The binder covers a surface of the PaaI family thioesterase from Rhodovulum sulfidophilum that is built around a helix. Alanine, leucine and phenylalanine side chains make this helix largely nonpolar on the side facing the binder, while the target's N-terminal segment, a neighboring loop and several arginines form the margins.

Target sequence: MEIAERHSNAEGRMHGGVIASLLDAACGLPVRFIAPETDLVRAVTLTLSVSYIAAPKGPRVRATGRITGGGHRLVFSSGEVRDTDGRLIATATGSFKRLAPAAPGPTSKEPT

The binder is a 112-residue nanobody (VHH) with this starting sequence: EVQLVESGGGLVQAGGSLRLSCVASGIDLEISFIAWYRQPPGNERDWVATIFFDFIKYADSVKGRFTVSRDNAKNTLYLQMNSLEPEDTATYYCWDDGNNIWGQGTLVTVSS

Co-folded model of the target and the binder:
């Protein structure tokens, strides 16, 4: 799965924190959307290990992520960020835990 | 403290439109995995749409009618709802995956 970010700071550079957040998102997408037609399956990140490789040139990068292993509950993914010229900016490996369906909402009214 | 506040709900006739807002504090929506959910009266919460970075996905029941967008400068998420149907009647919530935080909800009633 793939996401993109249009980004620059006042100096035209992208912060490492934004890169890490992008990788967490890209690695987690296939964990949360198992197939194109499925509803969101909620999950939490257990681990994310990021390697920063190069500074992006230009204001836009693209992250991709894929499942690399695990089962239904515990899932492993890897991801990478590239700039518009295809230069490798960063990589990540991560582990995710899928949550049970139907998180409780605020209960200010009668039982449902 | 992380807080999400939904607004813009109300009574609307079938075929009408409504725009919901979710104002966030304590998190940066630009880098957050955020979703809209809805809870029809007497039913479970259903996923509606997700946004993070430039990734956007909709539940099949709302695809083509609802549009999610984000204003990063105002740290606000929007849900534009067009061609509303009585089945869209629900309390609408925004949800932050990272902190597992829900807003208080905003009620949308679609009359036929």
């Amino acid at each position: 799965m793939e996401i993109a970010e249009r980004h620059s700071n006042a100096e035209g550079r992208m912060h490492g924190g934004v890169i890490a957040s992008l990788l967490d998102a890209a690695c987690g997408l296939p964990v949360r959307f198992i197939a194109p037609e499925t509803d969101l399956v909620r999950a939490v990140t257990l681990t994310l290990s990021v390697s920063y490789i190069a500074a992006p040139k230009g204001p836009r990068v693209r992250a991709t992520g894929r499942i690399t292993g695990g089962g239904h509950r515990l899932v492993f993914s890897s991801g990478e960020v590239r700039d518009t010229d295809g230069r490798l900016i960063a990589t990540a490996t991560g582990s995710f835990k899928r949550l049970a369906p139907a998180a409780p909402g605020p209960t200010s009214k009668e039982p449902t | 403290e992380v807080q999400l506040v939904e607004s813009g709900g109300g009574l609307v006739q079938a075929g009408g439109s409504l725009r919901l807002s979710c104002v966030a504090s304590g998190i940066d929506l630009e880098i957050s995995f955020i979703a809209w959910y809805r809870q029809p009266p007497g039913n479970e919460r259903d996923w509606v749409a997700t946004i993070f970075f430039d990734f956007i996905k909709y539940a099949d029941s709302v695809k083509g009618r609802f549009t999610v967008s984000r204003d990063n400068a105002k740290n606000t998420l929007y849900l534009q709802m067009n061609s509303l149907e009585p089945e869209d009647t629900a309390t609408y919530y925004c949800w932050d995956d990272g902190n597992n935080i829900w807003g208080q909800g905003t009620l949308v009633t679609v009359s036929s």

All structures and binding effects described here are predicted by computation, and none comes from an experiment. Residues are numbered sequentially along each chain, not by an antibody scheme.

In the starting design, CDR2 lays Phe52, Phe53 and Phe55 over the target's helix and N-terminal segment. Framework Tyr37 and Trp47 meet target Leu40, and Asp97 of CDR3 forms a salt bridge with target Arg32. Both chains have a Phe33. Each trial mutates the best design so far, called the parent, and is compared with it.

## Trial 1: Phe52→His and Lys57→Phe

As a result of Phe52→His and Lys57→Phe in CDR2, predicted affinity holds about level. The smaller histidine keeps target Ala25 but gives up Ile3 and Leu29. Binder position 57 trades packing on target Phe33 and hydrogen bonds to the backbone of Ala35 and Pro36 for packing on Leu29. The pose shifts, and binder Tyr37 gains a hydrogen bond to target Asp39. Gains and losses appear to cancel, and the parent stays.

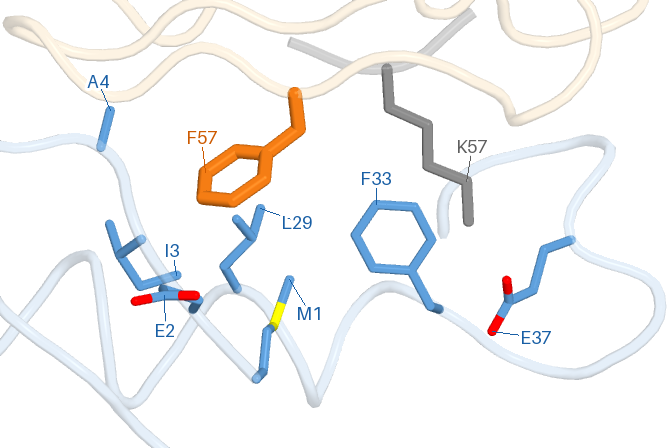
Lys57→Phe is shown with the old side chain in gray, the new one in orange, and target residues including Leu29 and Phe33 in blue. These views use one predicted model apiece and draw its polar contacts as dashes; the text counts only contacts that most of the models share.

## Trial 2: Lys57→Phe

The binder is changed by Lys57→Phe alone. What follows for predicted binding is severe impairment, and the mutation is dropped. The variant cannot be placed reliably on the target. Phenylalanine cannot make the lysine's hydrogen bonds to target Ala35 and Pro36, which may be the cost. Trial 1 differs only in having His52, so that residue seems to make the mutation tolerable.

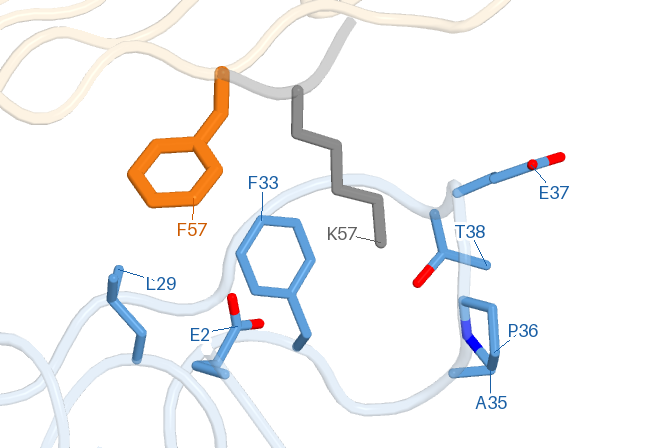
Lys57→Phe is shown with target Leu29, Phe33, Ala35 and Pro36.

## Trial 3: Thr50→Ile and Phe52→His

What is modeled in this case is Thr50→Ile with Phe52→His in CDR2, and the pair appears to enhance binding. Binder Ile50 rests against target Phe33 as threonine did, but offers the ring a wholly nonpolar side chain. Binder His52 again keeps only target Ala25, and in the shifted pose Lys57 loses its hydrogen bond to target Pro36. This trial alone cannot divide the credit, and both mutations are carried forward.

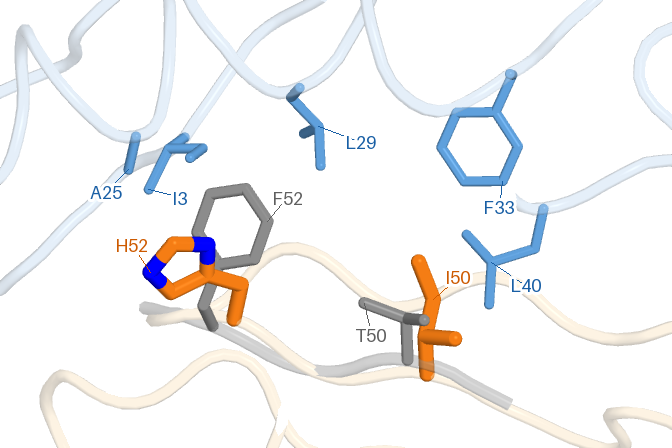
Thr50→Ile and Phe52→His are shown with target Ile3, Ala25, Leu29 and Phe33.

## Trial 4: His52→Phe and Gly98→Thr

As a result of His52→Phe in CDR2 and Gly98→Thr in CDR3, predicted affinity decreases. The restored phenylalanine reaches target Leu29 as well as Ala25, while binder position 98 has no lasting contact before or after. The pose shifts, but the contacts do not explain the decline, and either mutation could be responsible. Neither is kept.

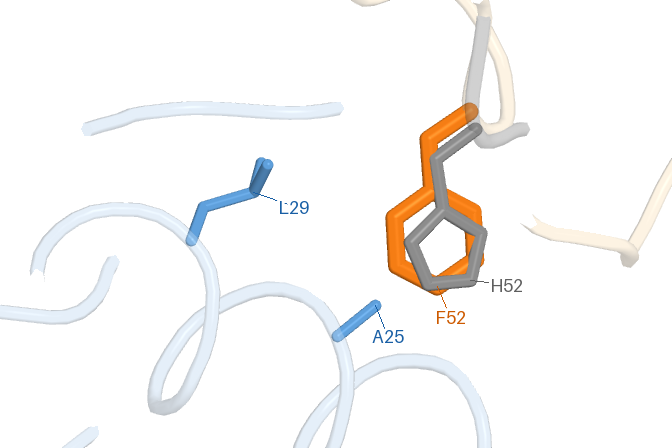
His52→Phe is shown beside target Ala25 and Leu29.

## Trial 5: Trp95→Arg

The binder is changed by Trp95→Arg in CDR3. What follows is a large predicted impairment, so the parent stands. The tryptophan lies against target Arg42, and the variant has no dependable binding arrangement. An aromatic face suits an arginine neighbor, whereas another positive charge probably repels it.

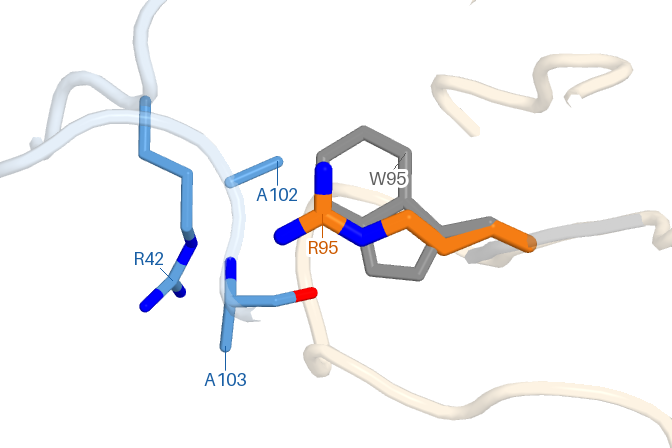
Trp95→Arg is overlaid on the parent's pose, with target Arg42, Ala102 and Ala103.

## Trial 6: Phe33→Leu and Asp97→Arg

Modeled here are Phe33→Leu in CDR1 and Asp97→Arg in CDR3, and they appear to impair binding severely. In the parent, binder Phe33 contacts target Leu29 and Arg32, and binder Asp97 forms salt bridges with target Arg32 and Arg42. No reliable complex emerges for the variant. Charge reversal beside these arginines is the likelier cause, although it is not isolated. Both mutations are discarded.

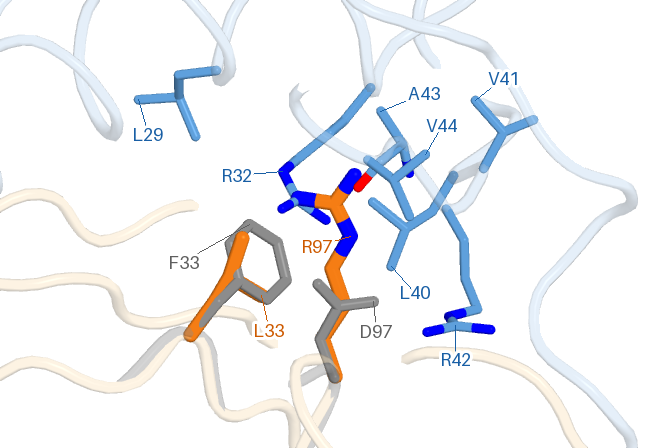
Phe33→Leu and Asp97→Arg are overlaid on the parent's pose, with target Leu29, Arg32 and Arg42.

## Trial 7: His52→Asp and Phe55→Lys

As a result of His52→Asp and Phe55→Lys in CDR2, predicted affinity falls sharply. The parent's His52 touches target Ala25, and its Phe55 covers target Met1, Leu29 and Phe33. The variant's placement is uncertain, plausibly because burying charges against this nonpolar patch strips them of water without compensation. The parent is retained.

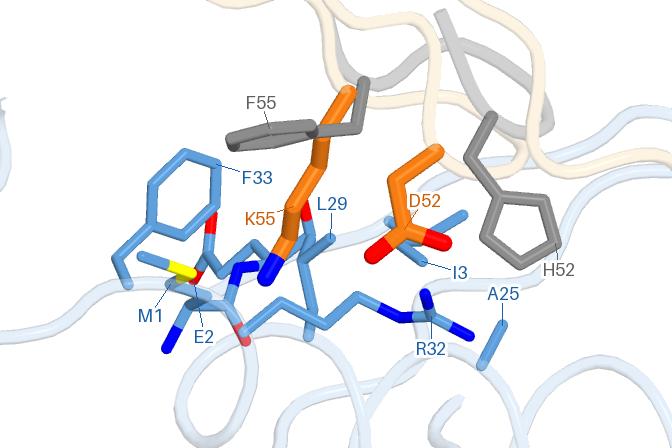
His52→Asp and Phe55→Lys are overlaid on the parent's pose, with target Ala25, Leu29 and Phe33.

## Trial 8: Phe33→Tyr and Ile50→Val

The binder is changed by Phe33→Tyr in CDR1 and Ile50→Val in CDR2. What follows for predicted binding is impairment. The tyrosine keeps the ring's contacts and adds a hydrogen bond to target Arg32, but the shorter valine leaves target Phe33 for Leu40. As the pose shifts, the framework gains hydrogen bonds while binder Phe53 loses target Ile3 and Glu5. The lost packing may outweigh the new bonds, and neither mutation is kept.

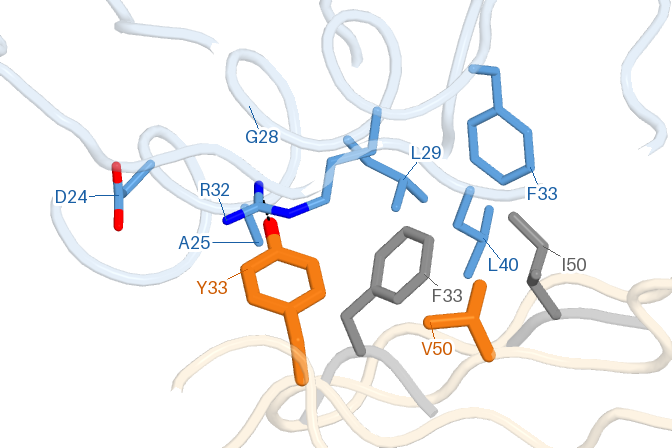
Phe33→Tyr and Ile50→Val are shown with target Leu29, Arg32, Phe33 and Leu40.

## Trial 9: Ile50→Thr

What is modeled in this case is the reversion Ile50→Thr, and it appears to impair binding. Where isoleucine sits against target Phe33, threonine only grazes that ring and Leu40. Binder Phe53 also loses target Ile3, and binder Asp54 loses its hydrogen bond to target Ala4. This single mutation isolates a contribution from Ile50, probably through its larger nonpolar surface, and isoleucine stays.

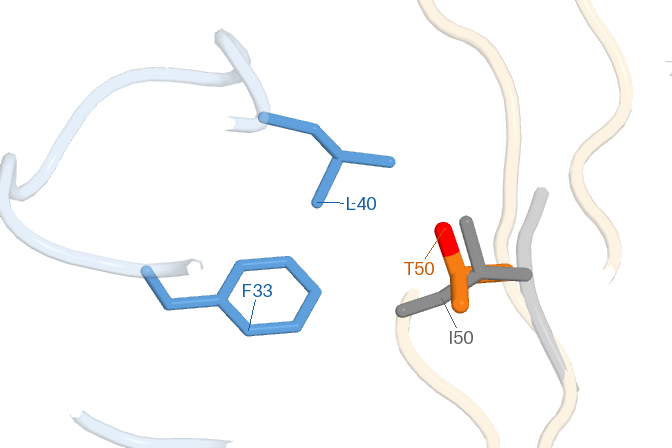
Ile50→Thr is shown with target Phe33 and Leu40.

## Trial 10: Phe55→Ile and Asn100→Trp

As a result of Phe55→Ile in CDR2 and Asn100→Trp in CDR3, computed affinity decreases. The pose shifts, taking binder position 55 from target Met1, Leu29 and Phe33 to Ile3, Ala25 and Ala26. The tryptophan leans on target Arg42, which asparagine hardly reached, while binder Phe53 exchanges target Ile3 and Glu5 for Val18. Losing the ring at 55 may be the cost, but the effects are not separable. The parent stays.

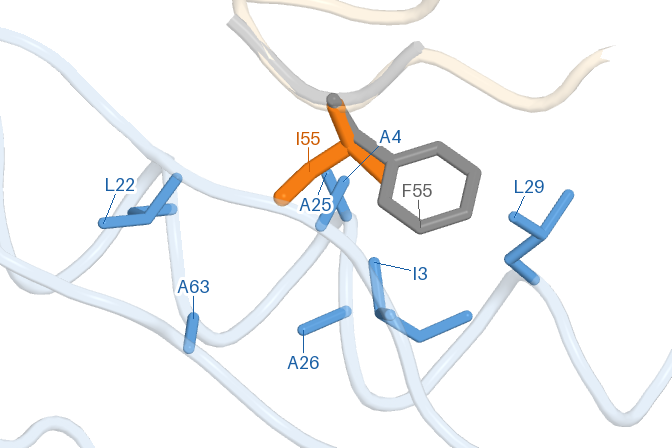
Phe55→Ile is shown with the parent overlaid on the new pose, near target Ile3, Ala25, Ala26 and Leu29.

## Trial 11: Glu30→Tyr

The binder is changed by Glu30→Tyr in CDR1, with essentially no net effect on predicted binding. Tyrosine replaces a like-charge approach to target Glu5 with packing and a hydrogen bond. However, binder Asp54 loses its hydrogen bond to the backbone of target Ala4, which may offset the gain. The mutation is not carried forward.

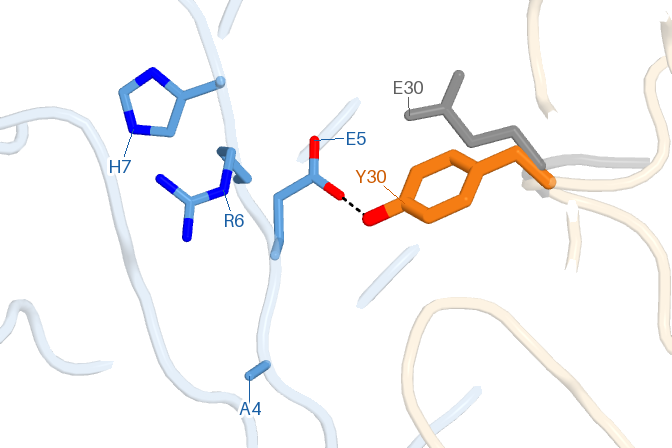
Glu30→Tyr is shown with target Ala4, Glu5 and Arg6.

## Trial 12: Phe53→Tyr

Modeled here is Phe53→Tyr in CDR2, and it appears to enhance binding. The ring stays on target Ile3, Leu22 and Ala25 but no longer contacts Glu5 or Ser21. A hydroxyl could suit the edge of a nonpolar patch, yet it makes no hydrogen bond to the target here, so the contacts leave the gain unexplained. Tyr53 joins the parent.

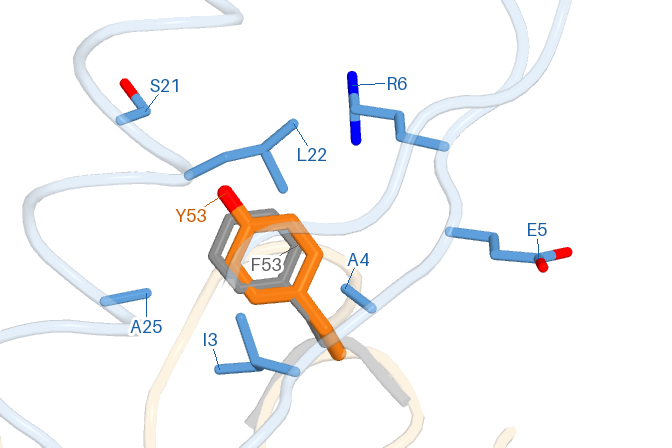
Phe53→Tyr is shown with target Ile3, Ser21, Leu22 and Ala25.

## Trial 13: Asn100→Tyr

As a result of Asn100→Tyr in CDR3, expected affinity is about unchanged. Tyrosine keeps the asparagine's contact with target Arg42 and extends to Glu110, while binder Phe33 loses target Leu40. A contact so near the target's possibly mobile C-terminus may be worth little. Asn100 remains.

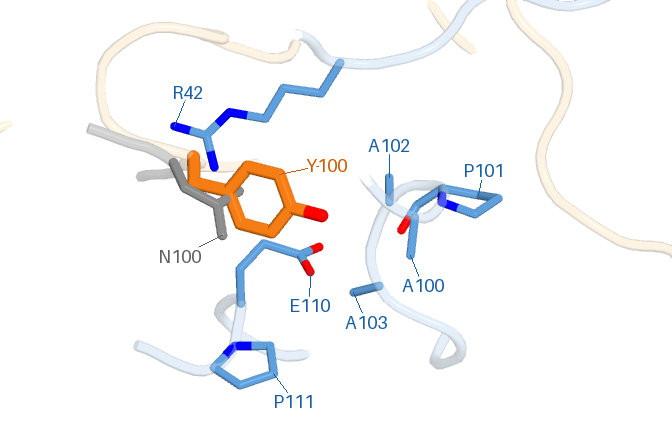
Asn100→Tyr is shown with target Arg42, Ala103 and Glu110.

## Trial 14: Phe33→Asp

The binder is changed by Phe33→Asp in CDR1. What follows for predicted binding is severe impairment. The parent's ring lies against target Leu29, Arg32 and Leu40, and the variant finds no trustworthy placement. Although aspartate could in principle pair with the arginine, the neighboring leucines apparently call for nonpolar bulk. The mutation is dropped.

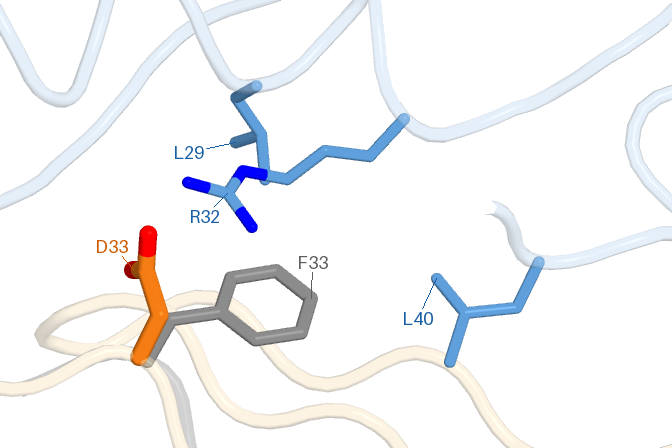
Phe33→Asp is overlaid on the parent's pose, with target Leu29, Arg32 and Leu40.

## Trial 15: Phe33→Leu and Asp54→Leu

What is modeled in this case is Phe33→Leu in CDR1 with Asp54→Leu in CDR2, and binding appears largely unaffected. Binder Leu33 retains target Arg32 but not Leu29 or Leu40. Binder Leu54 still touches target Ala4, without the hydrogen bond or the contact with Ile3. Leucine thus seems tolerable at 33, at least in this pairing, which points toward Asp97→Arg as the main problem in trial 6. The parent is unchanged.

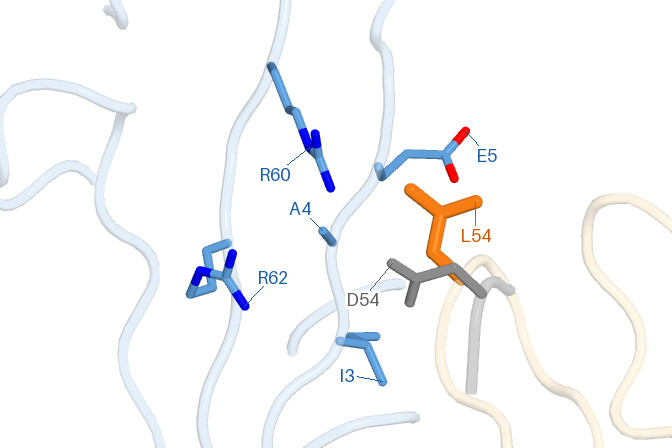
Asp54→Leu is shown with target Ile3, Ala4 and Arg60.

## Trial 16: Phe55→Tyr and Gly98→Lys

As a result of Phe55→Tyr in CDR2 and Gly98→Lys in CDR3, predicted affinity increases. In a shifted pose, the ring at 55 keeps target Leu29, leaves Phe33 and settles over Ala25, Ala26 and Ala63, whose small side chains plausibly leave room for it. Binder Lys98 forms a backbone hydrogen bond to target Arg42, where glycine had no consistent contact.

Framework Tyr37 and Arg45 gain hydrogen bonds to target Leu40 and Thr38, respectively. In exchange, binder Trp47 loses its bond to target Thr38, Ile50 leaves target Phe33, and Tyr53 leaves target Ile3. Neither mutation can be credited alone, and both are carried forward.

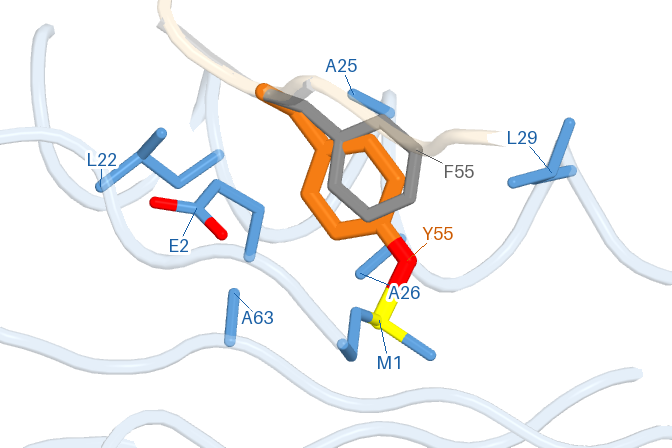
Phe55→Tyr is shown with the parent overlaid on the new pose, near target Ala25, Ala26, Leu29 and Ala63.

## Trial 17: Tyr53→Asn and Tyr55→Phe

The binder is changed by Tyr53→Asn and Tyr55→Phe in CDR2, and a predicted impairment follows. The parent's Tyr53 now lies on target Ser21 and Asp24. Asparagine hydrogen bonds to the backbone of Ser21 but loses Asp24, and phenylalanine at 55 no longer reaches target Ala63. Binder Asn100 also loses its hydrogen bond to target Ala103. Reduced reach at either mutated position could explain the decline, and both tyrosines stay.

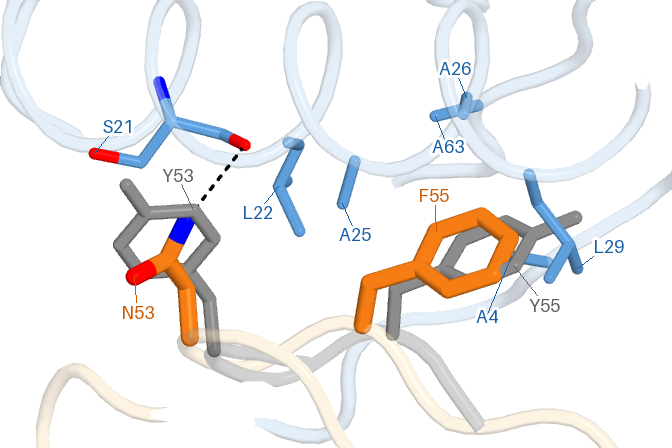
Tyr53→Asn and Tyr55→Phe are shown with target Ser21, Ala25, Leu29 and Ala63.

## Trial 18: Lys57→Phe

Modeled here is Lys57→Phe on the current parent, and it appears to enhance binding. The lysine touches only target Leu29, whereas phenylalanine covers target Leu29 and Phe33. Binder Tyr37 gains packing on target Leu40, and binder Asp46 loses target Thr38.

In trials 1 and 2, the same mutation removed hydrogen bonds to the target backbone. This parent's lysine no longer makes them, so the ring probably adds nonpolar contact at little cost. The mutation is kept.

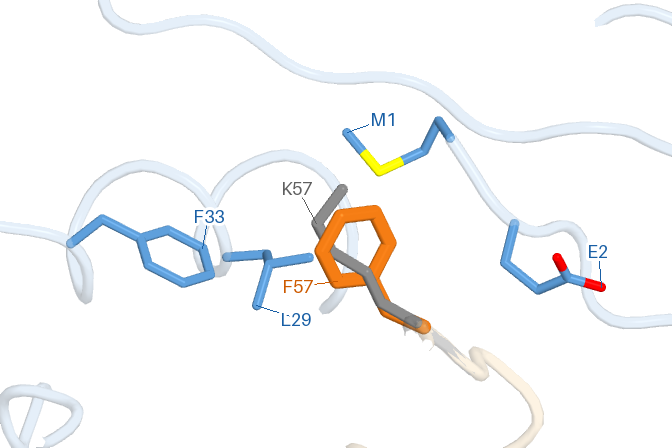
Lys57→Phe is shown with target Met1, Glu2, Leu29 and Phe33.

## Trial 19: Asp97→Leu

As a result of Asp97→Leu in CDR3, predicted affinity drops steeply. The aspartate forms salt bridges with target Arg32 and Arg42 and a backbone hydrogen bond to Arg42. The variant cannot be positioned with confidence. Leucine is similar in shape but uncharged, which suggests, in agreement with trial 6, that the negative charge is what matters. Asp97 is retained.

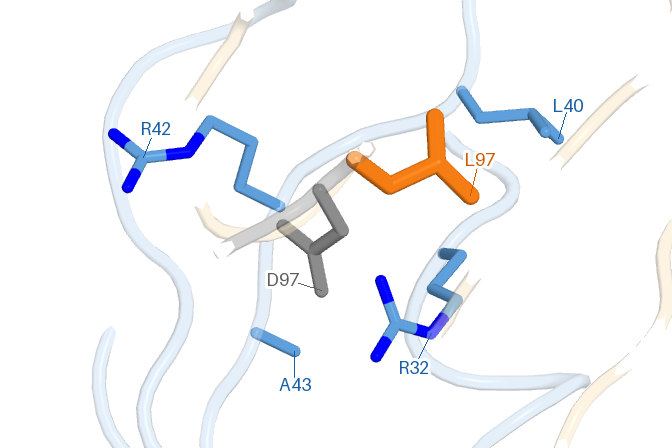
Asp97→Leu is overlaid on the parent's pose, with target Arg32, Leu40 and Arg42.

## The best design and what the target favors

The best design comes from trial 18 and carries Thr50→Ile, Phe52→His, Phe53→Tyr, Phe55→Tyr, Lys57→Phe and Gly98→Lys. It is predicted to bind far better than the starting design, and its interface is modeled with confidence.

Final sequence: EVQLVESGGGLVQAGGSLRLSCVASGIDLEISFIAWYRQPPGNERDWVAIIHYDYIFYADSVKGRFTVSRDNAKNTLYLQMNSLEPEDTATYYCWDDKNNIWGQGTLVTVSS

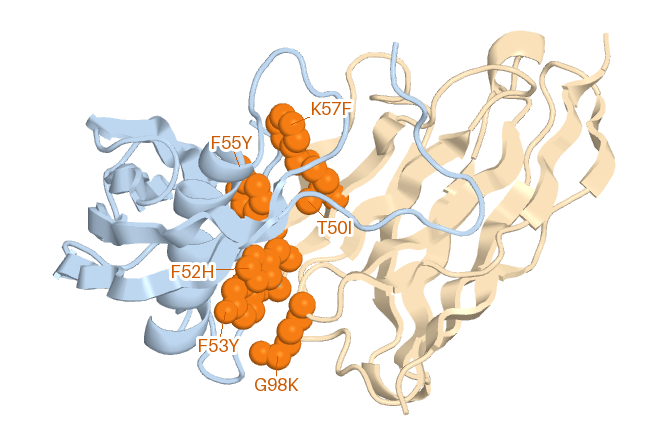
The whole final complex is shown with the target in pale blue, the binder in pale orange, and side chains that differ from the start as orange spheres.

The predictions favor uncharged, mostly aromatic side chains over the target helix. Binder Tyr53 hydrogen bonds to target Asp24, Tyr55 covers target Ala25, Ala26, Leu29 and Ala63, and His52 rests on target Ala25. Binder positions 33 and 50 meet target Leu29 and Leu40 and favor nonpolar bulk, supplied by phenylalanine and isoleucine. Phenylalanine at 57 depends on context, helping here only once the lysine's hydrogen bonds are already gone.

At target Arg32 and Arg42, the predictions strongly favor the negative charge of binder Asp97, with the aromatic face of Trp95 against Arg42. Framework Tyr37 and Trp47 cover target Leu40, and binder Asn100 and Trp102 hydrogen bond to the backbone of target Ala103.

The changes to avoid, on these predictions, are removing or reversing the charge at binder position 97, placing arginine at 95 or aspartate at 33, and charging 52 and 55 together. Extra peripheral contacts from positions 30 and 100 bring no clear predicted benefit.